A lone lysine stands among acidic and aromatic side chains at this site on the target, a DUF861 domain-containing protein. Facing it is a 64-residue helical minibinder. All structures and binding effects here are computed, and only experiments could confirm them.

Target sequence: MRKAIVAALVFGVTFACSAAEHPVLMRGALLNGEIFADPRAESLDETSASGTVGARDLVVHESDDGCLQTGVYETGRNRYQVDEPYEHDEFMYFLQGGVTLSSGDGTVIEAVAGDGVLVPKGWTGTWDSAGYRKLYVIYDCPD

Starting binder: NKEEEFKELMKEFKELAEKKLKELEDEEERKEVEKYTRLANYLLNPERRSVKRLKEYLEKVKKV

Computed backbone of the complex, before any changes:
């Protein structure tokens, strides 16, 4: 590539051609929320029994078929009755805040910042949170 | 309210995606509909229920 105008975009096109088949770093110093300055970050509305709150999601990696996603998610007060079984596994590591998860068998867990939680495919129950920021991995790839 | 809007939109999405998969023959187009169906299914879980995202996925499938 020549040194040309929109040189950043042309170099970005070069990145697009090599698309994604290298390790991706989520730098720890940015996990206080600064990572959402990435232009790929999205502002969302998250709706639950507690009403609607703003959320931020940065999908750092998504496989071509969407079966593997990794990113950082931040939201406020939310409460859900999960009636439909999870269609994926989800690993979460809480950077700030947390969640209380109650299962039908009477199991209750409370996760706080510094905790990891795996929600297995098929789970139903109650999700209740005052808000959080988490790392997540969503997995639904075929065997 | 937003929860009812989400449920109605999910029904619309599922009906459209099913119709597209019955009609489409092109493998890449079918894969795209299947991808957005998976992504929409992720929205059924808490923390990810977003009318905004579901509308975006619906528009993606409509364009296929």
């Amino acid at each position: 590539m020549r040194k040309a105008i929109v040189a950043a975009l042309v170099f970005g096109v070069t990145f697009a051609c090599s698309a994604a088949e290298h390790p991706v770093l989520m730098r720890g110093a940015l996990l206080n929320g600064e990572i959402f300055a990435d232009p790929r970050a999205e502002s969302l509305d998250e709706t639950s029994a507690s009403g609607t709150v703003g959320a931020r999601d940065l999908v750092v990696h998504e496989s071509d078929d969407g079966c593997l996603q990794t990113g950082v998610y931040e939201t406020g007060r939310n409460r859900y009755q999960v009636d439909e079984p999870y269609e994926h596994d989800e690993f979460m590591y809480f950077l700030q805040g947390g969640v209380t998860l109650s299962s039908g068998d009477g199991t209750v867990i409370e996760a706080v910042a510094g905790d990891g939680v795996l929600v297995p495919k098929g789970w139903t129950g109650t999700w209740d949170s005052a808000g959080y920021r988490k790392l997540y991995v969503i997995y639904d790839c075929p065997d | 309210n937003k929860e009812e809007e989400f449920k109605e939109l999910m029904k619309e999405f599922k009906e459209l995606a099913e119709k597209k998969l019955k009609e489409l023959e092109d493998e890449e187009e079918r894969k795209e509909v299947e991808k957005y169906t998976r992504l929409a299914n992720y929205l059924l879980n808490p923390e990810r229920r977003s009318v905004k995202r579901l509308k975006e996925y619906l528009e993606k499938v409509k364009k296929v």

The binder loop between helices 2 and 3 lies against the target's strands, with its Glu47 paired to that lysine, Lys134. Helix 2 meets the neighbouring target loops. Each variant is built on and compared with the current lead, initially this starting binder.

R49K, in the binder loop, leaves predicted binding essentially unchanged. Arginine only grazes target Asp45, and lysine keeps the charge while staying similarly peripheral, near target Leu44 and Asp45. The substitution is not kept.

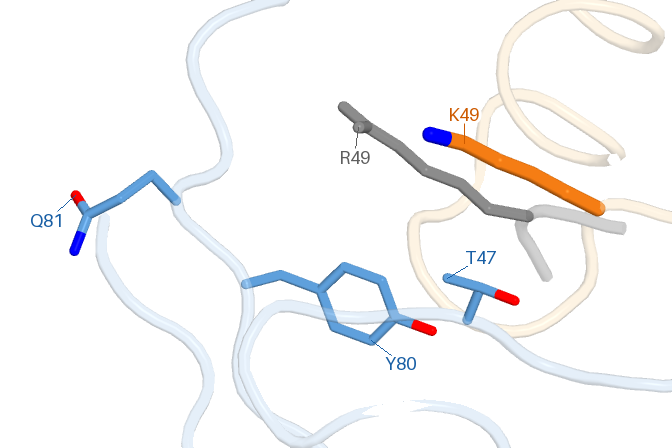
R49K near target Thr47, Tyr80 and Gln81, with the old side chain gray, the new one orange and target residues blue. Only one of the repeated predictions is pictured each time, with dashes for its possible hydrogen bonds; the text goes by what most predictions agree on, which may be fewer bonds.

R48Y in the loop, with E56Y in helix 3, gives a predicted loss. Binder Arg48 forms a salt bridge with target Asp57 and a hydrogen bond with Gln69. Tyrosine instead hydrogen-bonds to target Glu90 and Lys134, which may not repay the missing charge pair. E56Y removes a like charge near target Glu42, but its effect cannot be separated.

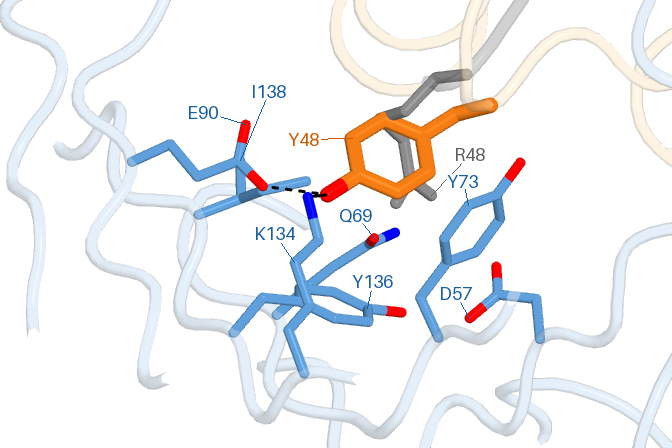
R48Y among target Asp57, Gln69, Tyr73, Glu90 and Lys134.

The loop substitutions P46A and E47Y bring a large predicted loss. In the current lead, Pro46 rests against target Tyr80, Val82 and Tyr86, while Glu47 pairs with target Lys134. The variant cannot be placed reliably, perhaps because it gives up both a rigid nonpolar ring and a negative charge.

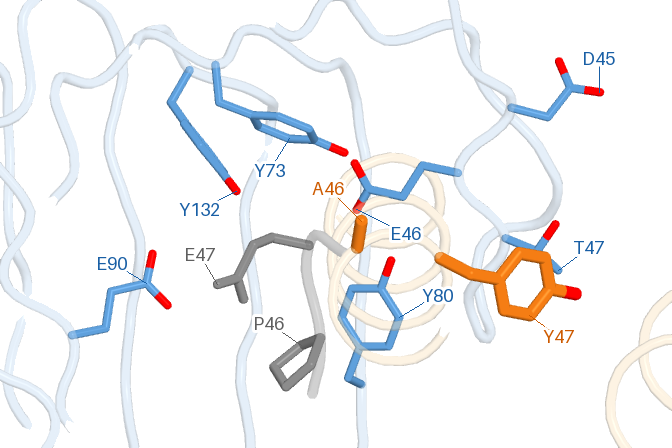
P46A and E47Y laid onto the earlier pose, near target Tyr73, Tyr80 and Glu90.

K2M in helix 1 and L44F in the loop make no appreciable predicted difference. Binder position 2 skims the target with either side chain. Binder Leu44 only brushes target Glu87, and phenylalanine finds no lasting partner, so little seems at stake. Neither is retained.

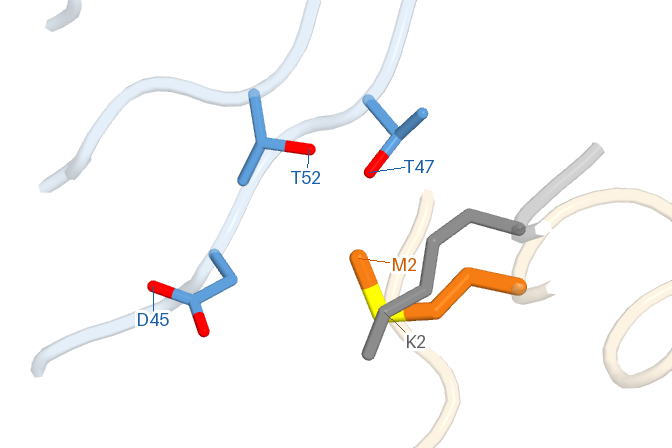
K2M beside target Asp45, Thr47 and Thr52.

R48N alone causes a large predicted loss. No dependable bound arrangement emerges, and here a single position is responsible. Short, neutral asparagine probably cannot replace an arginine that lies along target Ile138 while engaging Asp57 and Gln69.

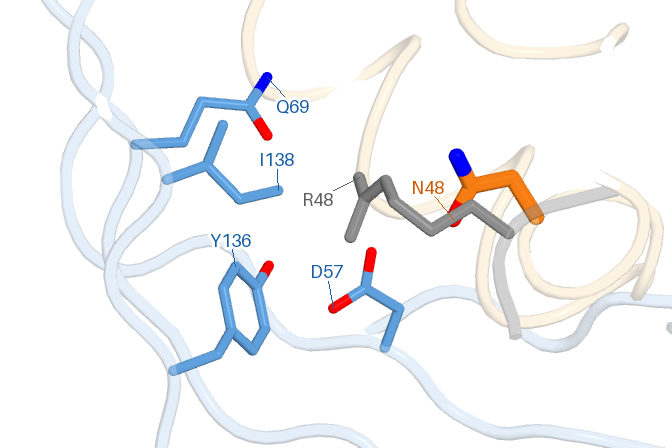
R48N laid onto the earlier pose, with target Asp57, Gln69, Tyr136 and Ile138.

Combining R38K in helix 2 with E47R produces a large predicted loss. Binder Arg38 normally links the backbone of target Asp65 to the side chain of Asp140, a job suited to its broad guanidinium group. E47R would also put a positive charge beside target Lys134. Either could explain why the variant lacks a credible binding mode.

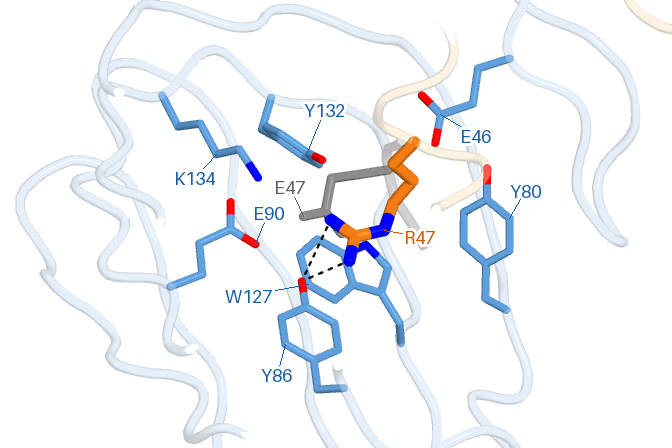
E47R near target Glu90, Trp127 and Lys134.

N41D in helix 2, together with R48F, also yields a large predicted loss. Aspartate would set a negative charge against target Glu87, the hydrogen-bond partner of binder Asn41, and phenylalanine cannot pair with target Asp57. These are inferences from the old contacts, since the new placement is uncertain.

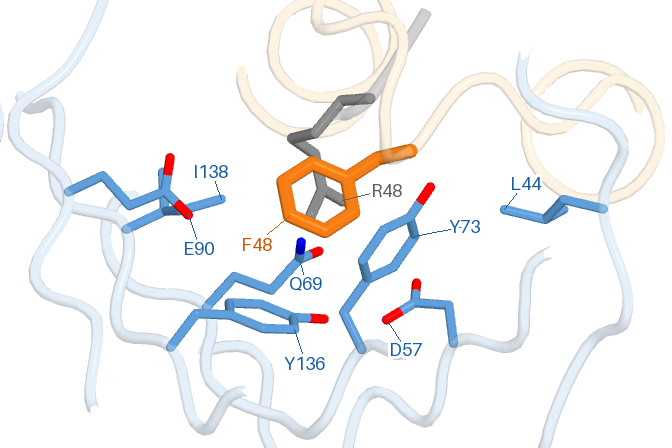
R48F amid target Asp57, Gln69, Tyr73 and Ile138.

With E3Y in helix 1, predicted binding stays level. Neither side chain makes a sustained contact with the target, which fits the result. The starting binder remains the current lead.

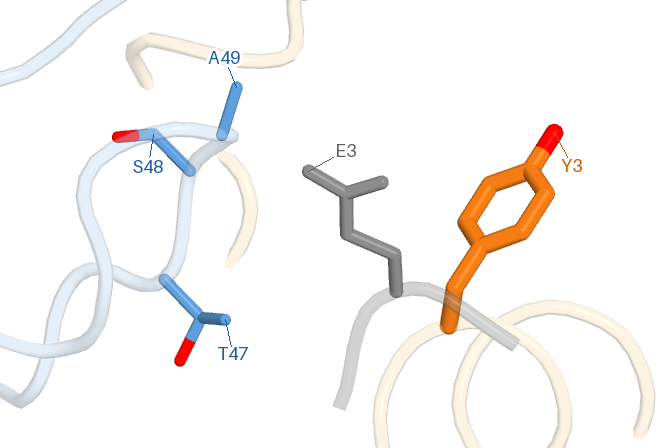
E3Y with target Thr47, Ser48 and Ala49.

L44G and N45G in the loop deliver a predicted gain. Binder Asn45 gives up its contacts with target Tyr86 and His88, and neither glycine steadily engages the target. However, helix 1 picks up interactions: binder Lys2 with the backbone of target Glu46, binder Phe6 with target Ala49, and binder Lys14 with target Glu87. Glycine's backbone freedom may let the binder settle differently, although Arg38 loses its salt bridge to target Asp140. Both substitutions enter the current lead.

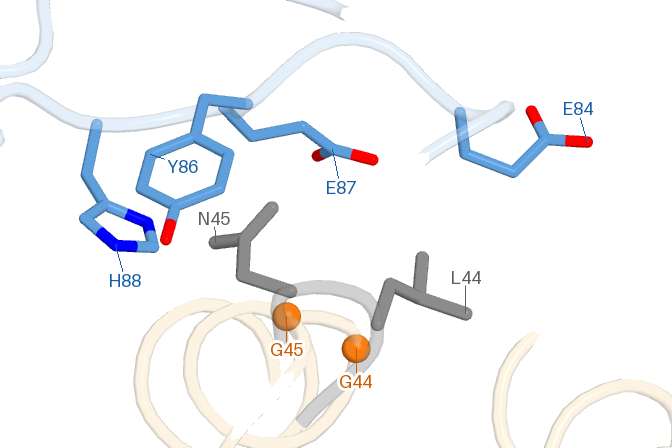
L44G and N45G near target Tyr86, Glu87 and His88.

A large predicted loss follows R38N with E47K. Asparagine is probably too short to reproduce binder Arg38's hydrogen bonds to the backbones of target Asp65 and Asp140, while lysine reverses the charge facing target Lys134. The model offers no reliable complex to distinguish these explanations.

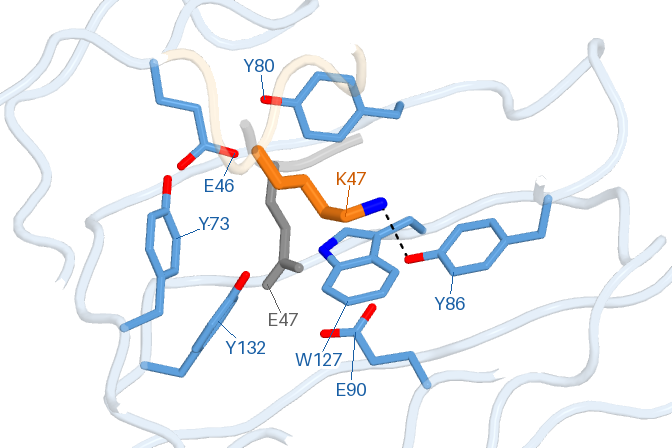
E47K among target Tyr73, Glu90, Trp127 and Tyr132.

K35H and Y42M, both in helix 2, result in a large predicted loss. Binder Lys35 lies against target Asp64 and Asp65, where a mostly neutral histidine may fit less well. Binder Tyr42 nestles among target Gln69, His88, Ile138 and Asp140 and hydrogen-bonds to the Gly66 backbone. Methionine has neither its ring nor its hydroxyl, and the variant's position on the target is unresolved.

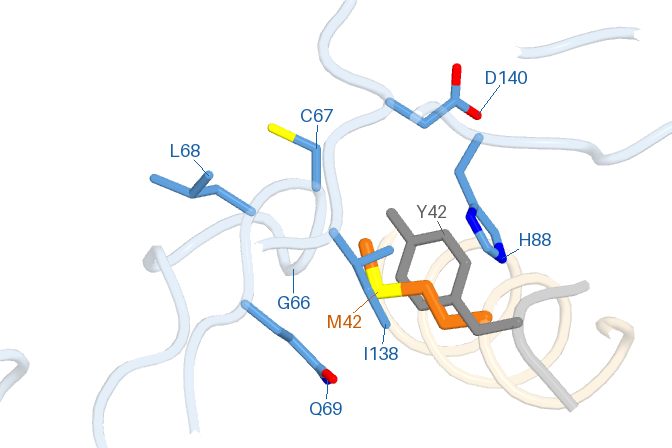
Y42M surrounded by target Gly66, Gln69, His88, Ile138 and Asp140.

For L39R in helix 2 and K52Y in helix 3, the outcome is a large predicted loss. Arginine turns leucine's contact with target Glu62 into a salt bridge, but tyrosine abandons lysine's contact with target Thr47. Helix 1 also loses its interactions with target Glu46 and Ala49. A new charge pair apparently cannot offset changes elsewhere.

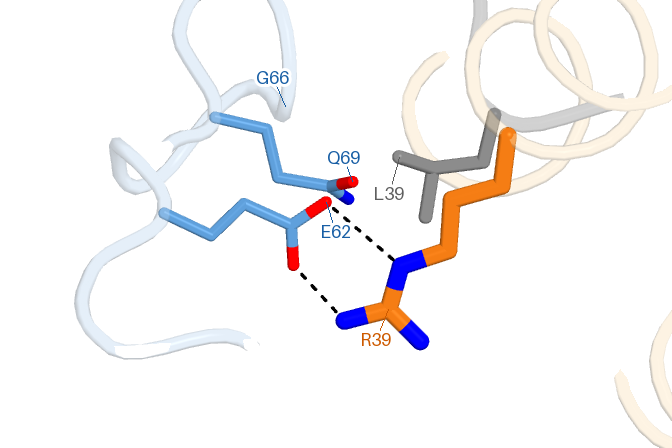
L39R beside target Glu62, Gly66 and Gln69.

R49K, now made in the glycine-containing loop, gives a large predicted loss. In this lead, binder Arg49 leans on target Ala49, and with lysine no convincing complex forms. That contact hardly explains the size of the effect, but the contrast with the earlier neutral result shows how much background matters.

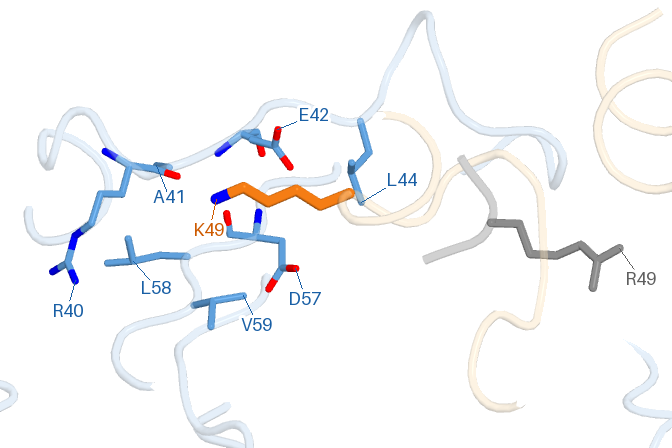
R49K laid onto the earlier pose, near target Glu42, Leu44 and Asp57.

Pairing N41K with E47P leads to a predicted loss. Binder Lys41 forms a salt bridge with target Glu87, while binder Lys14 loses its own. Proline preserves the backbone hydrogen bond to target Tyr73 and contact with Trp127, but forfeits glutamate's bonds to target Tyr132 and Lys134, a plausible cost.

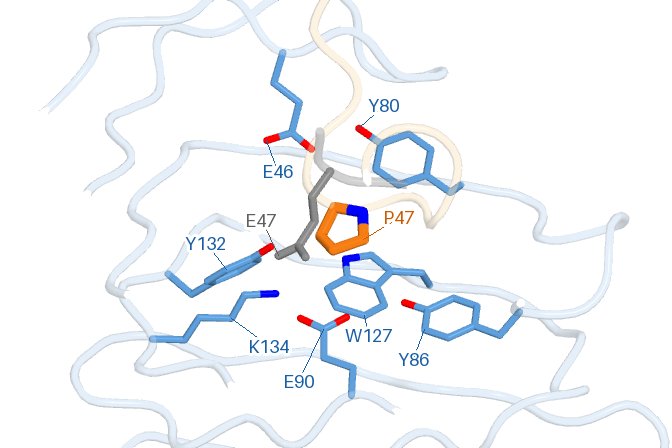
E47P near target Trp127, Tyr132 and Lys134.

R49K together with V51L in helix 3 earns a predicted gain. Binder Val51's backbone hydrogen bond to target Thr47 disappears, and leucine makes no stable target contact. Instead, the backbones of binder Arg48 and Lys49 bond to target Glu46, and binder Lys2 pairs with target Asp45. Since R49K alone is unfavorable in this same background, V51L makes the difference when Lys49 is present, possibly by repositioning the loop. Both are carried forward.

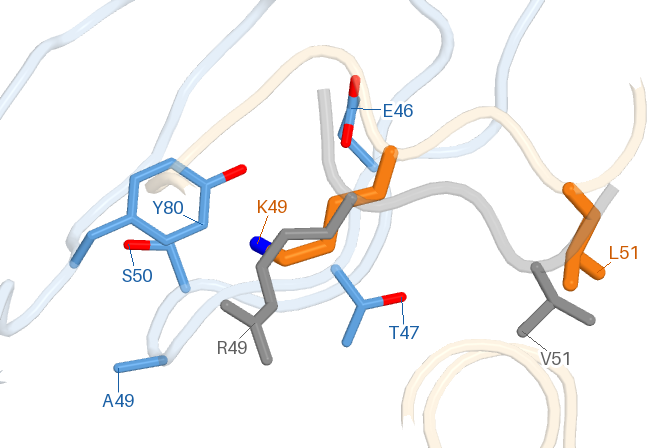
R49K and V51L with target Glu46, Thr47 and Ala49.

K35R plus R48E incurs a large predicted loss. K35R preserves the charge beside target Asp64 and Asp65. R48E reverses the charge facing target Asp57 and removes a side chain that now hydrogen-bonds to target Gln69 and Tyr136. The reversal is the likelier cause, given R48N, though there is no trustworthy structure to inspect.

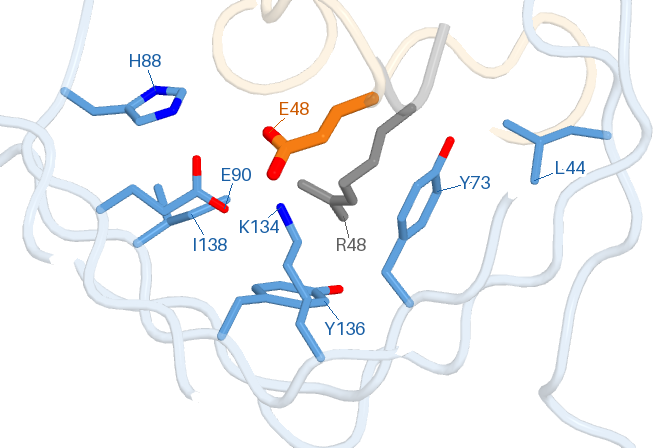
R48E among target Tyr73, Glu90, Lys134 and Tyr136.

Y42H with K49L registers a predicted loss. Histidine keeps tyrosine's neighbours but trades the hydrogen bond to the target Gly66 backbone for bonds to Gln69 and Asp140. Meanwhile, binder Arg48 loses its bond to target Gln69, and binder Leu49 lacks lysine's backbone bond to target Glu46. Either substitution could be responsible.

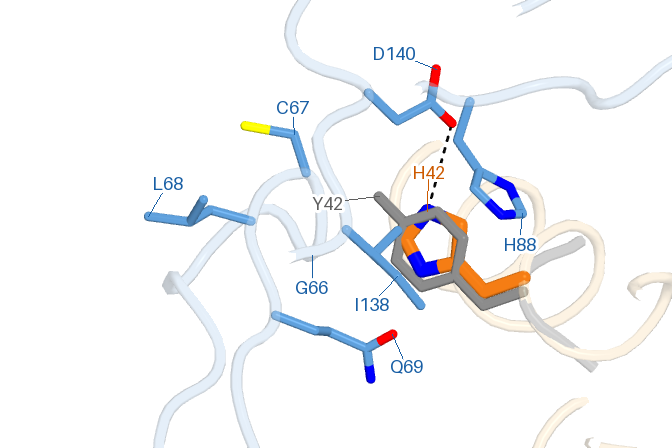
Y42H amid target Gly66, Gln69, His88 and Asp140.

V61L in helix 3 brings a predicted gain and joins the current lead. Neither valine nor leucine steadily touches the target. At the loop, binder Gly45 acquires a backbone hydrogen bond to target Tyr86 as binder Pro46 loses one to target Tyr80. Altered packing within the binder is possible, but the contacts do not explain the gain.

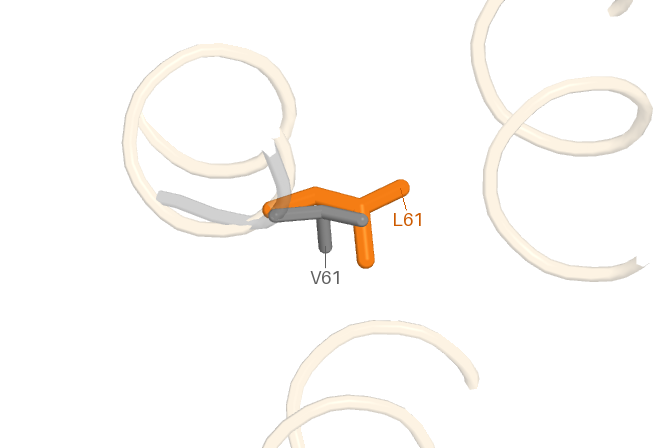
V61L, with no target residue close enough to be drawn.

P46F and E47H together give a predicted loss. Phenylalanine retains proline's contacts with target Tyr80, Val82 and Trp127 and adds Tyr86, but histidine offers target Lys134 a hydrogen bond in place of a salt bridge. The loop also loses backbone bonds to target Tyr86 and Glu46, suggesting that the larger rings disturb its seating.

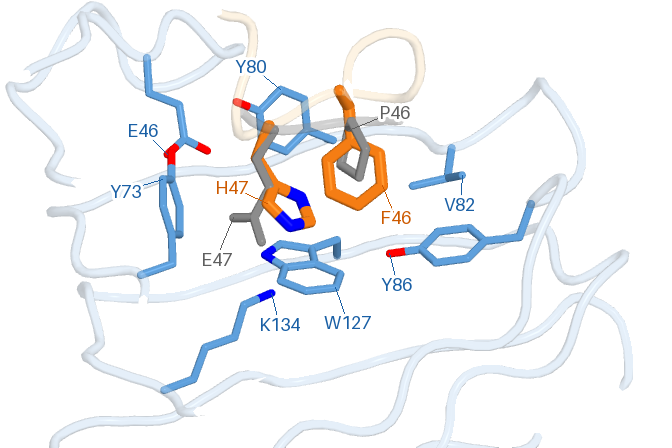
P46F and E47H near target Tyr80, Val82, Trp127 and Lys134.

The best design overall carries L44G, N45G, R49K, V51L and V61L. It shows a large predicted gain over the start, with a confidently modelled interface.

Final binder: NKEEEFKELMKEFKELAEKKLKELEDEEERKEVEKYTRLANYLGGPERKSLKRLKEYLEKLKKV

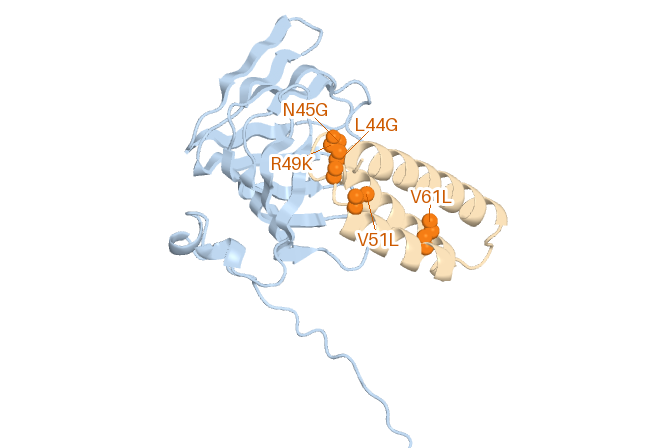
The whole final complex, with the target pale blue, the binder pale orange and side chains that differ from the start as orange spheres.

The predictions favor a binder loop that presents proline at 46 to target Tyr80, Val82 and Trp127, glutamate at 47 to target Lys134 and Tyr132, and arginine at 48 to target Asp57, Gln69 and Tyr136. The evidence is firmest for binder Arg48, because positions 46 and 47 change only alongside other substitutions. With that same caveat, helix 2 is best served by Lys35 and Arg38 against the target's acidic loops, Leu39 beside target Glu62, Asn41 bonded to target Glu87, and Tyr42 reaching the target Gly66 backbone.

Around these anchors, the models prefer glycines at binder positions 44 and 45, Lys49 accompanied by Leu51, and leucine at 61, choices that seem to act largely through the backbone's fit. They argue against shortening or neutralizing binder Arg48, reversing the charge at 47 or 48, crowding positions 46 to 48 with aromatic rings, or adding a salt bridge at the expense of established contacts.